# Nanobody edits at a histidine-bearing site on a DUF493 protein

A loop histidine, able both to stack against rings and to form hydrogen bonds, marked the binding site on the target, a DUF493 domain-containing protein. Nearby loops and strands mixed hydrophobic and charged side chains. All structures and binding effects described here were computed, and none was measured.

Target sequence: METTPELQLDYPCHWEYKLVLSVEHNVTTLVQEILEERIHEVRKSQNSTKGNYASYTLRVLVHNADDRKMLFHLLKSHQHIKFVL

Starting nanobody: QVQLQESGGGLVQAGGSLRLSCAASGRTSSIQETGWYRQAPGKEREFVATISRPLSTGYADSVKGRFTISRDNAKNTVYLQMNSLKPEDTAVYYCAAFRRQPYYASSGFRIYEVYWGQGTQVTVSS

In silico complex, binder last:
Amino acid sequence: METTPELQLDYPCHWEYKLVLSVEHNVTTLVQEILEERIHEVRKSQNSTKGNYASYTLRVLVHNADDRKMLFHLLKSHQHIKFVL
Amino acid sequence: QVQLQESGGGLVQAGGSLRLSCAASGRTSSIQETGWYRQAPGKEREFVATISRPLSTGYADSVKGRFTISRDNAKNTVYLQMNSLKPEDTAVYYCAAFRRQPYYASSGFRIYEVYWGQGTQVTVSS
């Protein structure tokens, strides 16, 4: 039987998500709506703009695997975030 | 540069309550988040609760509705109110504080340093 291994991290840790969104949106405001006062920081990726879209790196202090996965879902569900890695 | 001292642990019957305290001293003004973690014998340390500035909180599923984290800024102290305690809550409870450093990593992100207390024992008997 073959199973997909669960990612093993030493929590708490800083985790990075890659976000892609239209250049017309302010990533800082978008991310603030989701994360509010949680330790986080967002920066534009170097040479990241392609046409009407840009990529950003969001670094977040995550507390356990459930927290990390829940945040992925919240980010992916946001109407103005086109893609999350 | 930050010292954390936990207190308030002890022996309690199942269904009882305890209030843990995490008193911070030293360079406390740049602490952005404080959390509680616990470790039972033979197990890995697990997350319990966290509080960020000014009042955002988070909890592990196993303690939601039973535990409440709070902060008294005047005393530089974070509390964990533990109600409806169960034998599986038995552990050494540690507080951790995340202090923002004035430097940035080469990636351009802020650096946070974590400080741990020495722990306080909580024992819940059935």

Numbering runs sequentially along each chain, not by an antibody scheme. Each edit was made in the nanobody, on the best design so far.

## 1. L55->G

Incorporating L55->G was predicted to reduce affinity. In CDR2, L55 had hydrogen-bonded through its backbone to target E37, whereas the variant could not be placed reliably. Glycine retains those backbone groups, so the cost may have come from added flexibility in this version of the loop.

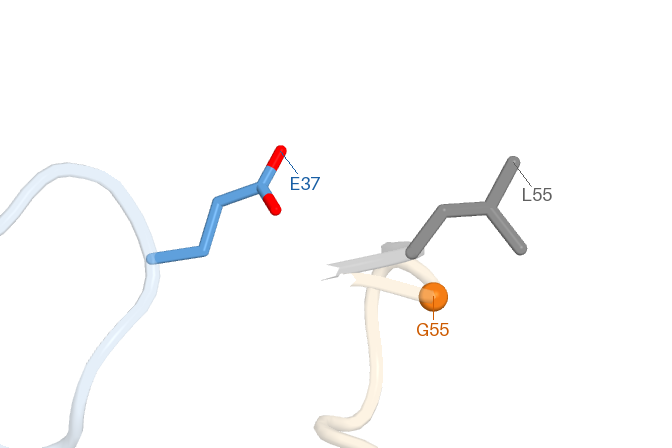
L55->G beside target E37, with the old side chain gray, the new one orange and target residues blue. The close-ups each come from a single predicted structure, whose polar contacts are dashed; the text goes by what most predictions agree on, which may be fewer bonds.

## 2. F109->Y

With F109->Y in place, predicted binding was weaker than for the starting design. F109 in CDR3 had rested against target strand residues E41, V42, R43, T57 and R59. The variant's binding mode was uncertain, but this closely surrounded position may have had little room for an added hydroxyl.

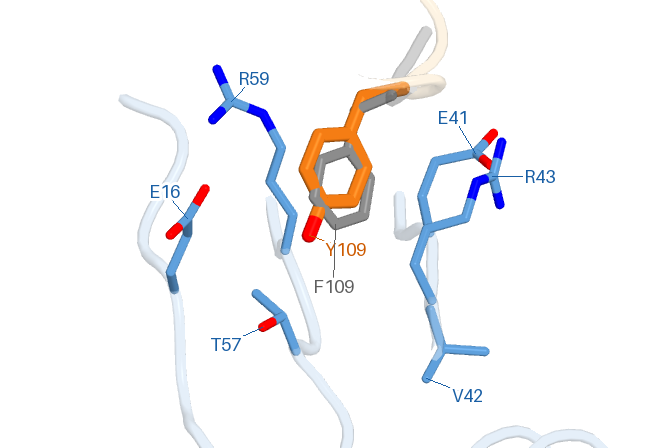
F109->Y among target E16, E41, V42, R43, T57 and R59.

## 3. E33->V

In a word, the prediction for E33->V was worse. E33 in CDR1 had lain against target I39 and hydrogen-bonded to the loop histidine, target H63. Valine's side chain cannot form that bond, a plausible cause of the loss, although no dependable structure emerged.

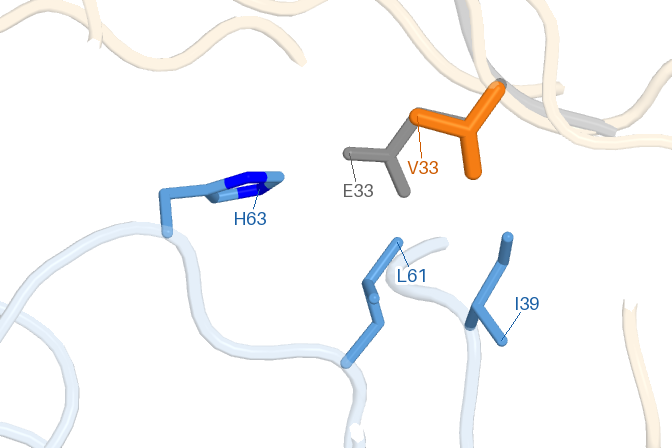
E33->V laid onto the earlier design's pose, with target I39, L61 and H63.

## 4. Y112->N

Once Y112->N was in the sequence, computed affinity was lower. This CDR3 tyrosine had covered target H14 and I39, which the smaller, polar asparagine would probably struggle to do. The new contacts could not be assigned.

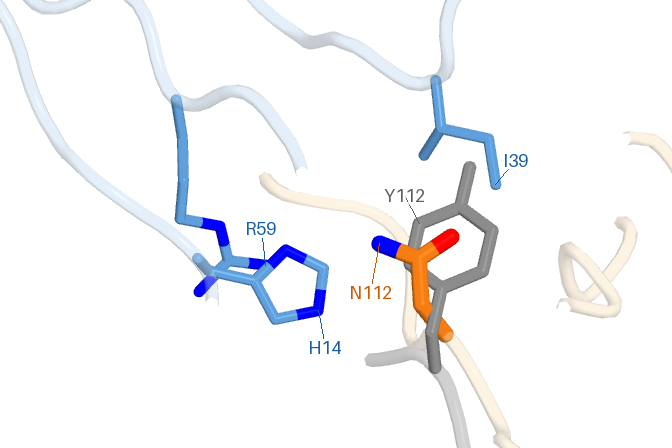
Y112->N near target H14, I39 and R59.

## 5. Y104->N

Incorporating Y104->N reduced modelled affinity and left the nanobody's placement in doubt. Y104 in CDR3 had only grazed target E41, so direct contacts did not explain the loss.

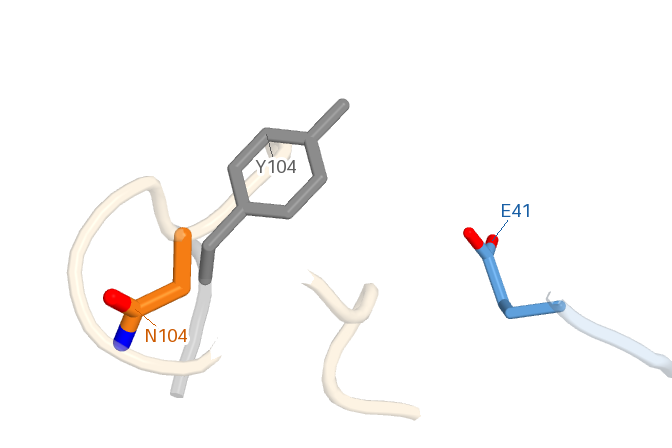
Y104->N beside target E41.

## 6. G108->P

With G108->P in place, binding was expected to be weaker. The backbone of G108 in CDR3 had hydrogen-bonded to target R43. Proline restricts backbone angles and lacks an amide hydrogen, either of which could have disrupted that pairing, though the variant's geometry remained unsettled.

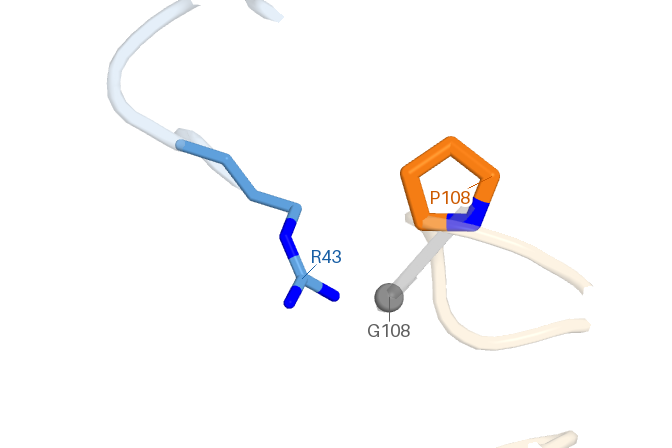
G108->P beside target R43.

## 7. S107->E

The computed verdict on S107->E was unfavorable. S107 in CDR3 had made marginal contact with target R43. Glutamate might attract that arginine, but no reliable complex supported such a pair, and the cause of the decline was unclear. The starting design remained the best design so far.

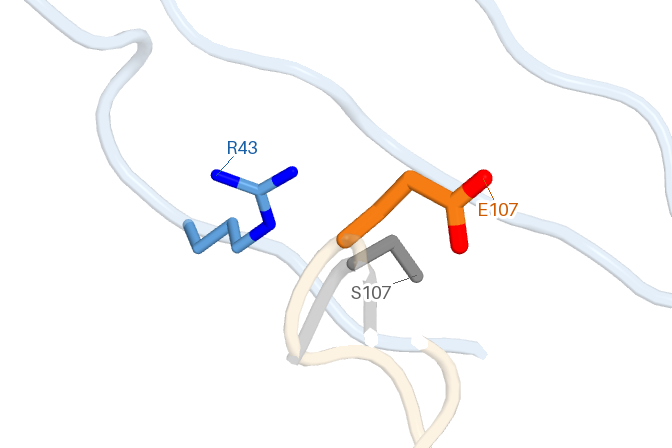
S107->E beside target R43.

## 8. P54->G

Once P54->G was in the sequence, predicted affinity was higher. P54 in CDR2 had pressed against target E37, which glycine only brushed. However, binder S52 and S56 gained hydrogen bonds to E37, while binder L55 lost its backbone bond. Removing the rigid ring probably let the loop turn its serine hydroxyls toward the glutamate. The edit was carried forward.

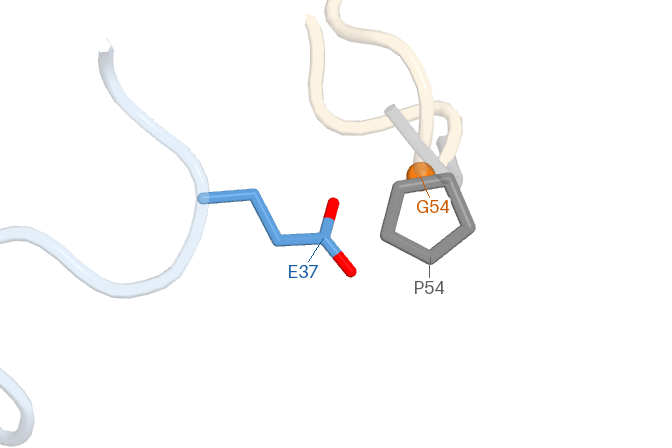
P54->G beside target E37.

## 9. F98->M

Incorporating F98->M was predicted to reduce affinity. F98 in CDR3 had sat against target P12 and L61, and the variant yielded no trustworthy arrangement. Methionine is also hydrophobic, which suggested that this patch preferred the broad, rigid face of a ring.

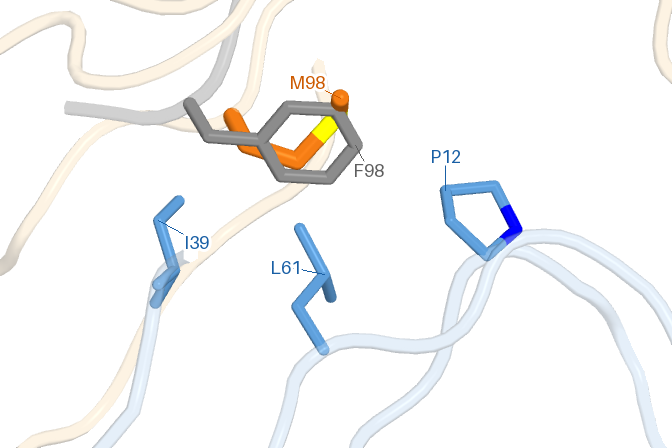
F98->M near target P12, I39 and L61.

## 10. A105->D

With A105->D in place, modelled binding was stronger than for the best design so far. A105 in CDR3 had made no persistent target contact, whereas aspartate formed a salt bridge with target R59. The gain probably came from adding a complementary charge without sacrificing an existing contact. The edit was retained alongside P54->G.

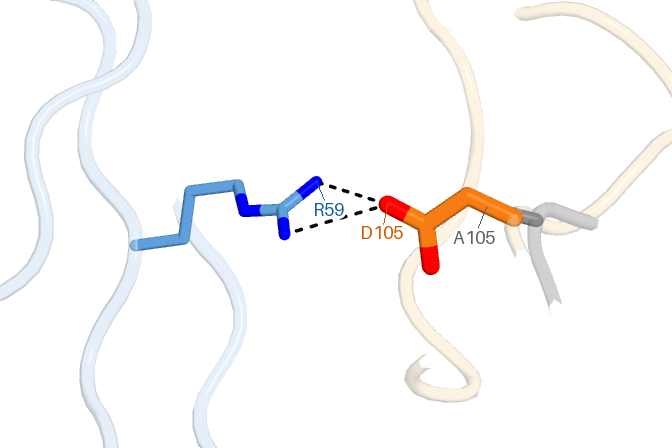
A105->D beside target R59.

## 11. Y104->E

In a word, Y104->E was computed to be worse. The tyrosine's light touch on target E41 disappeared, and glutamate found no lasting partner. Since asparagine had also fared poorly here, the ring may have helped shape CDR3, though the contacts could not establish this.

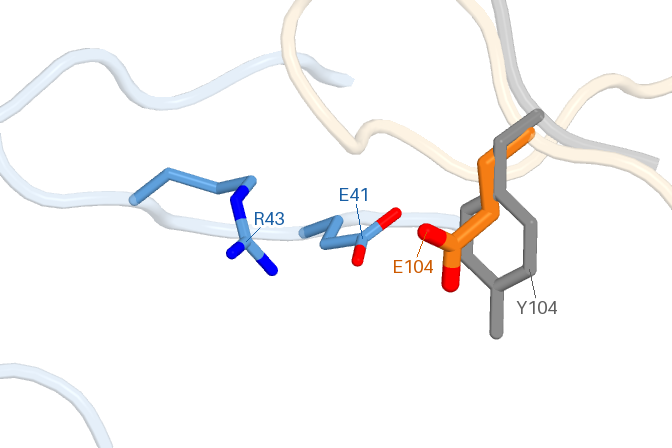
Y104->E near target E41 and R43.

## 12. F109->E

Once F109->E was in the sequence, predicted affinity was far lower. The ring that had spanned target E41, V42, R43, T57 and R59 was gone, and no credible binding mode remained. Despite the nearby arginines, this result and the earlier tyrosine variant suggested a surface suited to a nonpolar ring, which can lie along the carbon stems of charged residues.

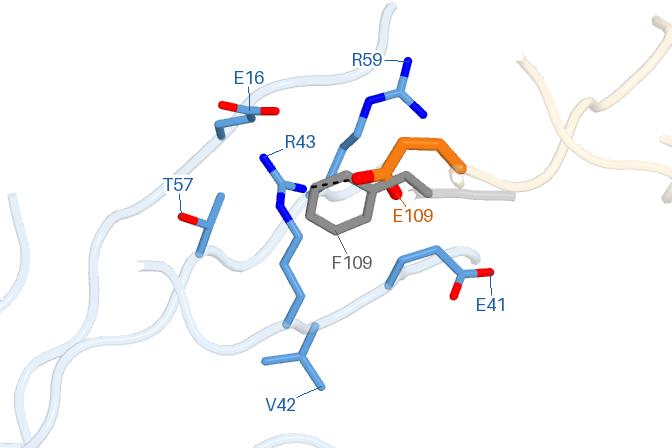
F109->E among target E16, E41, V42, R43, T57 and R59.

## 13. S56->D

Incorporating S56->D left computed affinity about the same. S56 in CDR2 had hydrogen-bonded to target E37. Aspartate bonded to that residue's backbone and leaned on target E36, bringing negative charges together, while binder E33 gained a bond to the backbone of target I39. Repulsion may have offset the new contacts, and the edit was not kept.

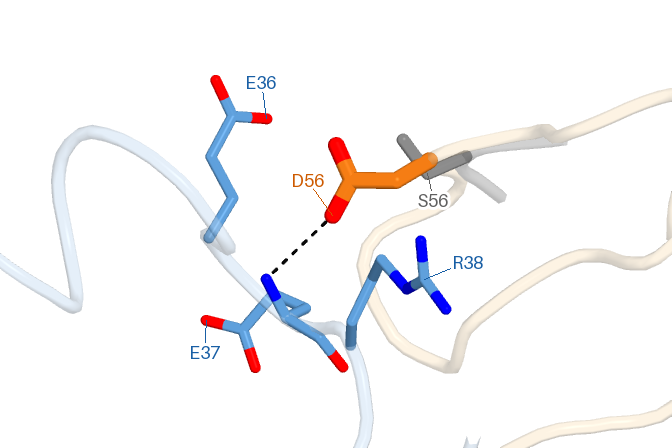
S56->D near target E36, E37 and R38.

## 14. R110->S

With R110->S in place, predicted binding roughly matched the best design so far. This CDR3 position kept its backbone hydrogen bond to target E41, and serine added another bond to it. Binder S56 also settled against target E37. The shared backbone contact seemed to matter more than the side chain, and arginine was retained.

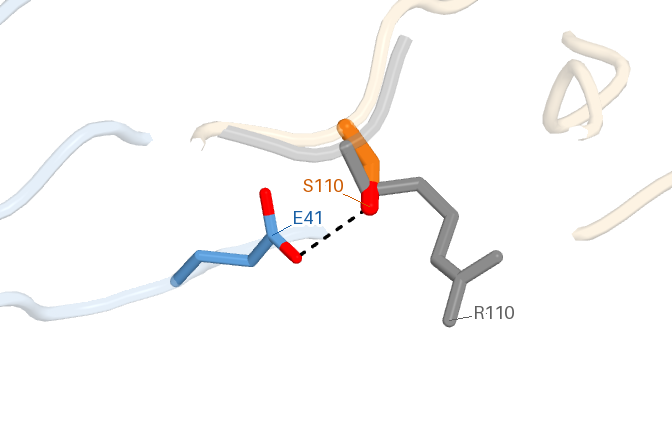
R110->S beside target E41.

## 15. G58->L

Summed up in a word, the prediction for G58->L was better. G58 in CDR2 had lacked a steady partner, whereas leucine lightly touched target R38, H63 and D67. Binder S56 gained packing against target E37, as did binder F98 against target H63, while binder E33 lost its packing on target I39. Leucine may have filled spare space and helped reseat the interface. The edit was carried forward.

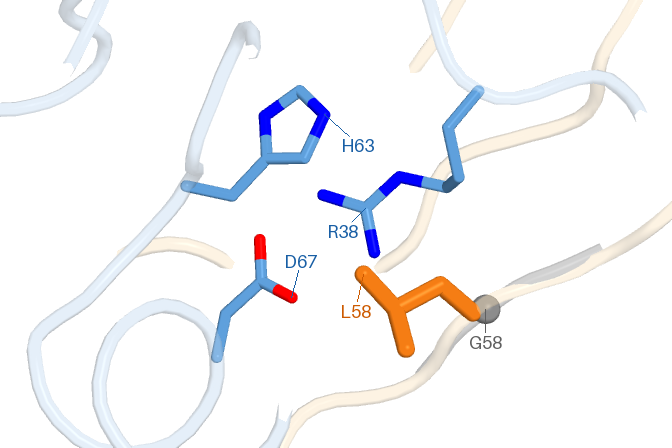
G58->L near target R38, H63 and D67.

## 16. L55->G

Once L55->G was in this later sequence, expected affinity was essentially unchanged. Leucine and glycine each only skimmed target E37. The backbone bond present before trial 1 had already gone with P54->G, which may explain why the same edit was now tolerated. Leucine stayed.

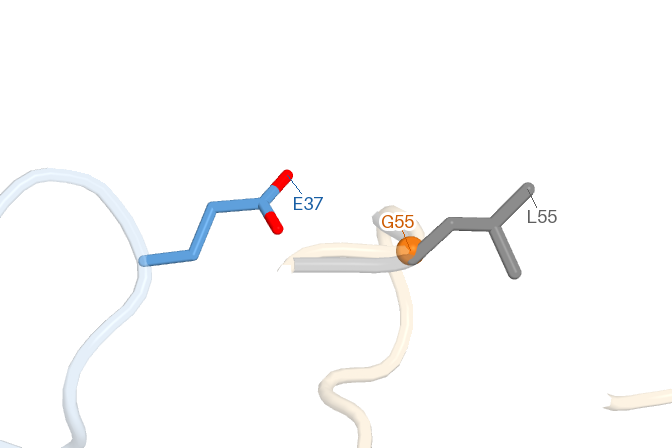
L55->G beside target E37.

## 17. R99->A

Incorporating R99->A did not appreciably alter predicted affinity. Neither residue at this CDR3 position engaged the target consistently, so there was probably little to lose or gain. The edit was not adopted.

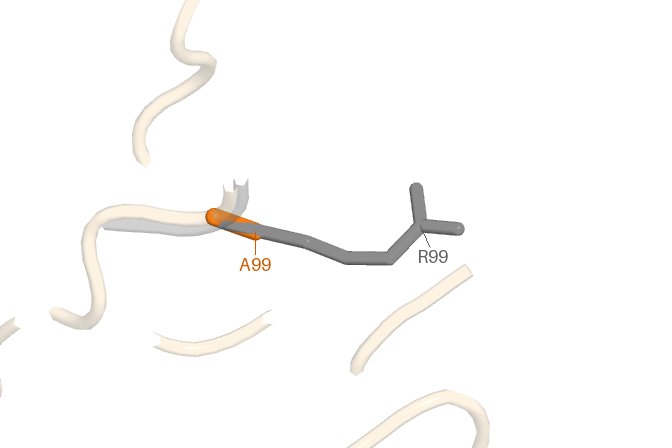
R99->A, with no target residue close enough to be drawn.

## 18. E33->M

With E33->M in place, modelled binding was weaker than for the best design so far. Methionine traded the hydrogen bond to target H63 for packing against target I39. Binder F98 likewise lost H63 and gained I39, and at target E37, binder S52 gained packing while binder S56 lost a hydrogen bond. As with valine, a hydrophobic side chain apparently could not replace the histidine's polar partner.

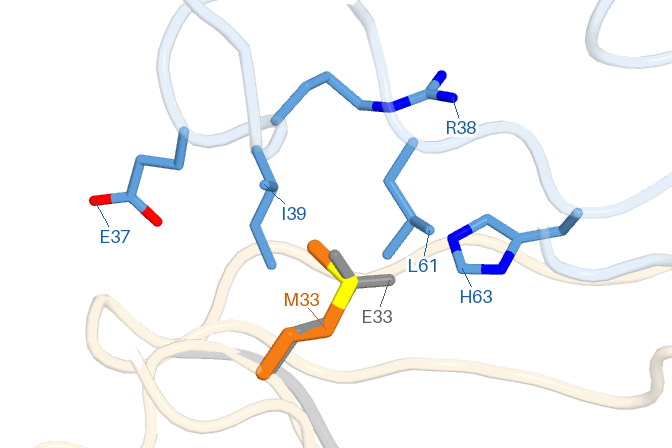
E33->M near target E37, R38, I39, L61 and H63.

## The final design and the target's preferences

The overall best design carried P54->G + G58->L + A105->D. It was predicted to bind far better than the start, and its interface was modelled with confidence.

Final sequence: QVQLQESGGGLVQAGGSLRLSCAASGRTSSIQETGWYRQAPGKEREFVATISRGLSTLYADSVKGRFTISRDNAKNTVYLQMNSLKPEDTAVYYCAAFRRQPYYDSSGFRIYEVYWGQGTQVTVSS

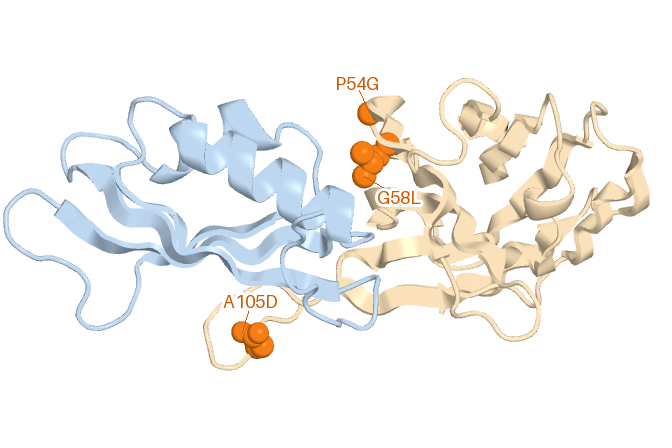
The final complex, with the target pale blue, the binder pale orange and side chains that differ from the start as orange spheres.

The predictions favored aromatic packing at the heart of the interface: binder F109 across the target's strands, binder F98 on target P12, L61 and H63, and binder Y112 on target H14 and I39. Framework residues Y37, F47 and W116 added contacts around target P12, H63 and N64, but were never varied.

Around these rings, they favored well-placed polar partners: glutamate at binder position 33 for target H63, aspartate at 105 for target R59, and serines at 52 and 56 for target E37. Glycine was preferred to proline at binder positions 54 and 108, and leucine to glycine at 58. Backbone bonds from binder positions 108 and 110 tied CDR3 to target R43 and E41.

The predictions disfavored replacing the binder's rings, even the lightly engaged Y104, as well as adding polarity at 109 or making 33 hydrophobic. A nearby target arginine was not sufficient reason to add an acid, which helped at binder position 105, where it formed a salt bridge, but hurt at 107 and 109.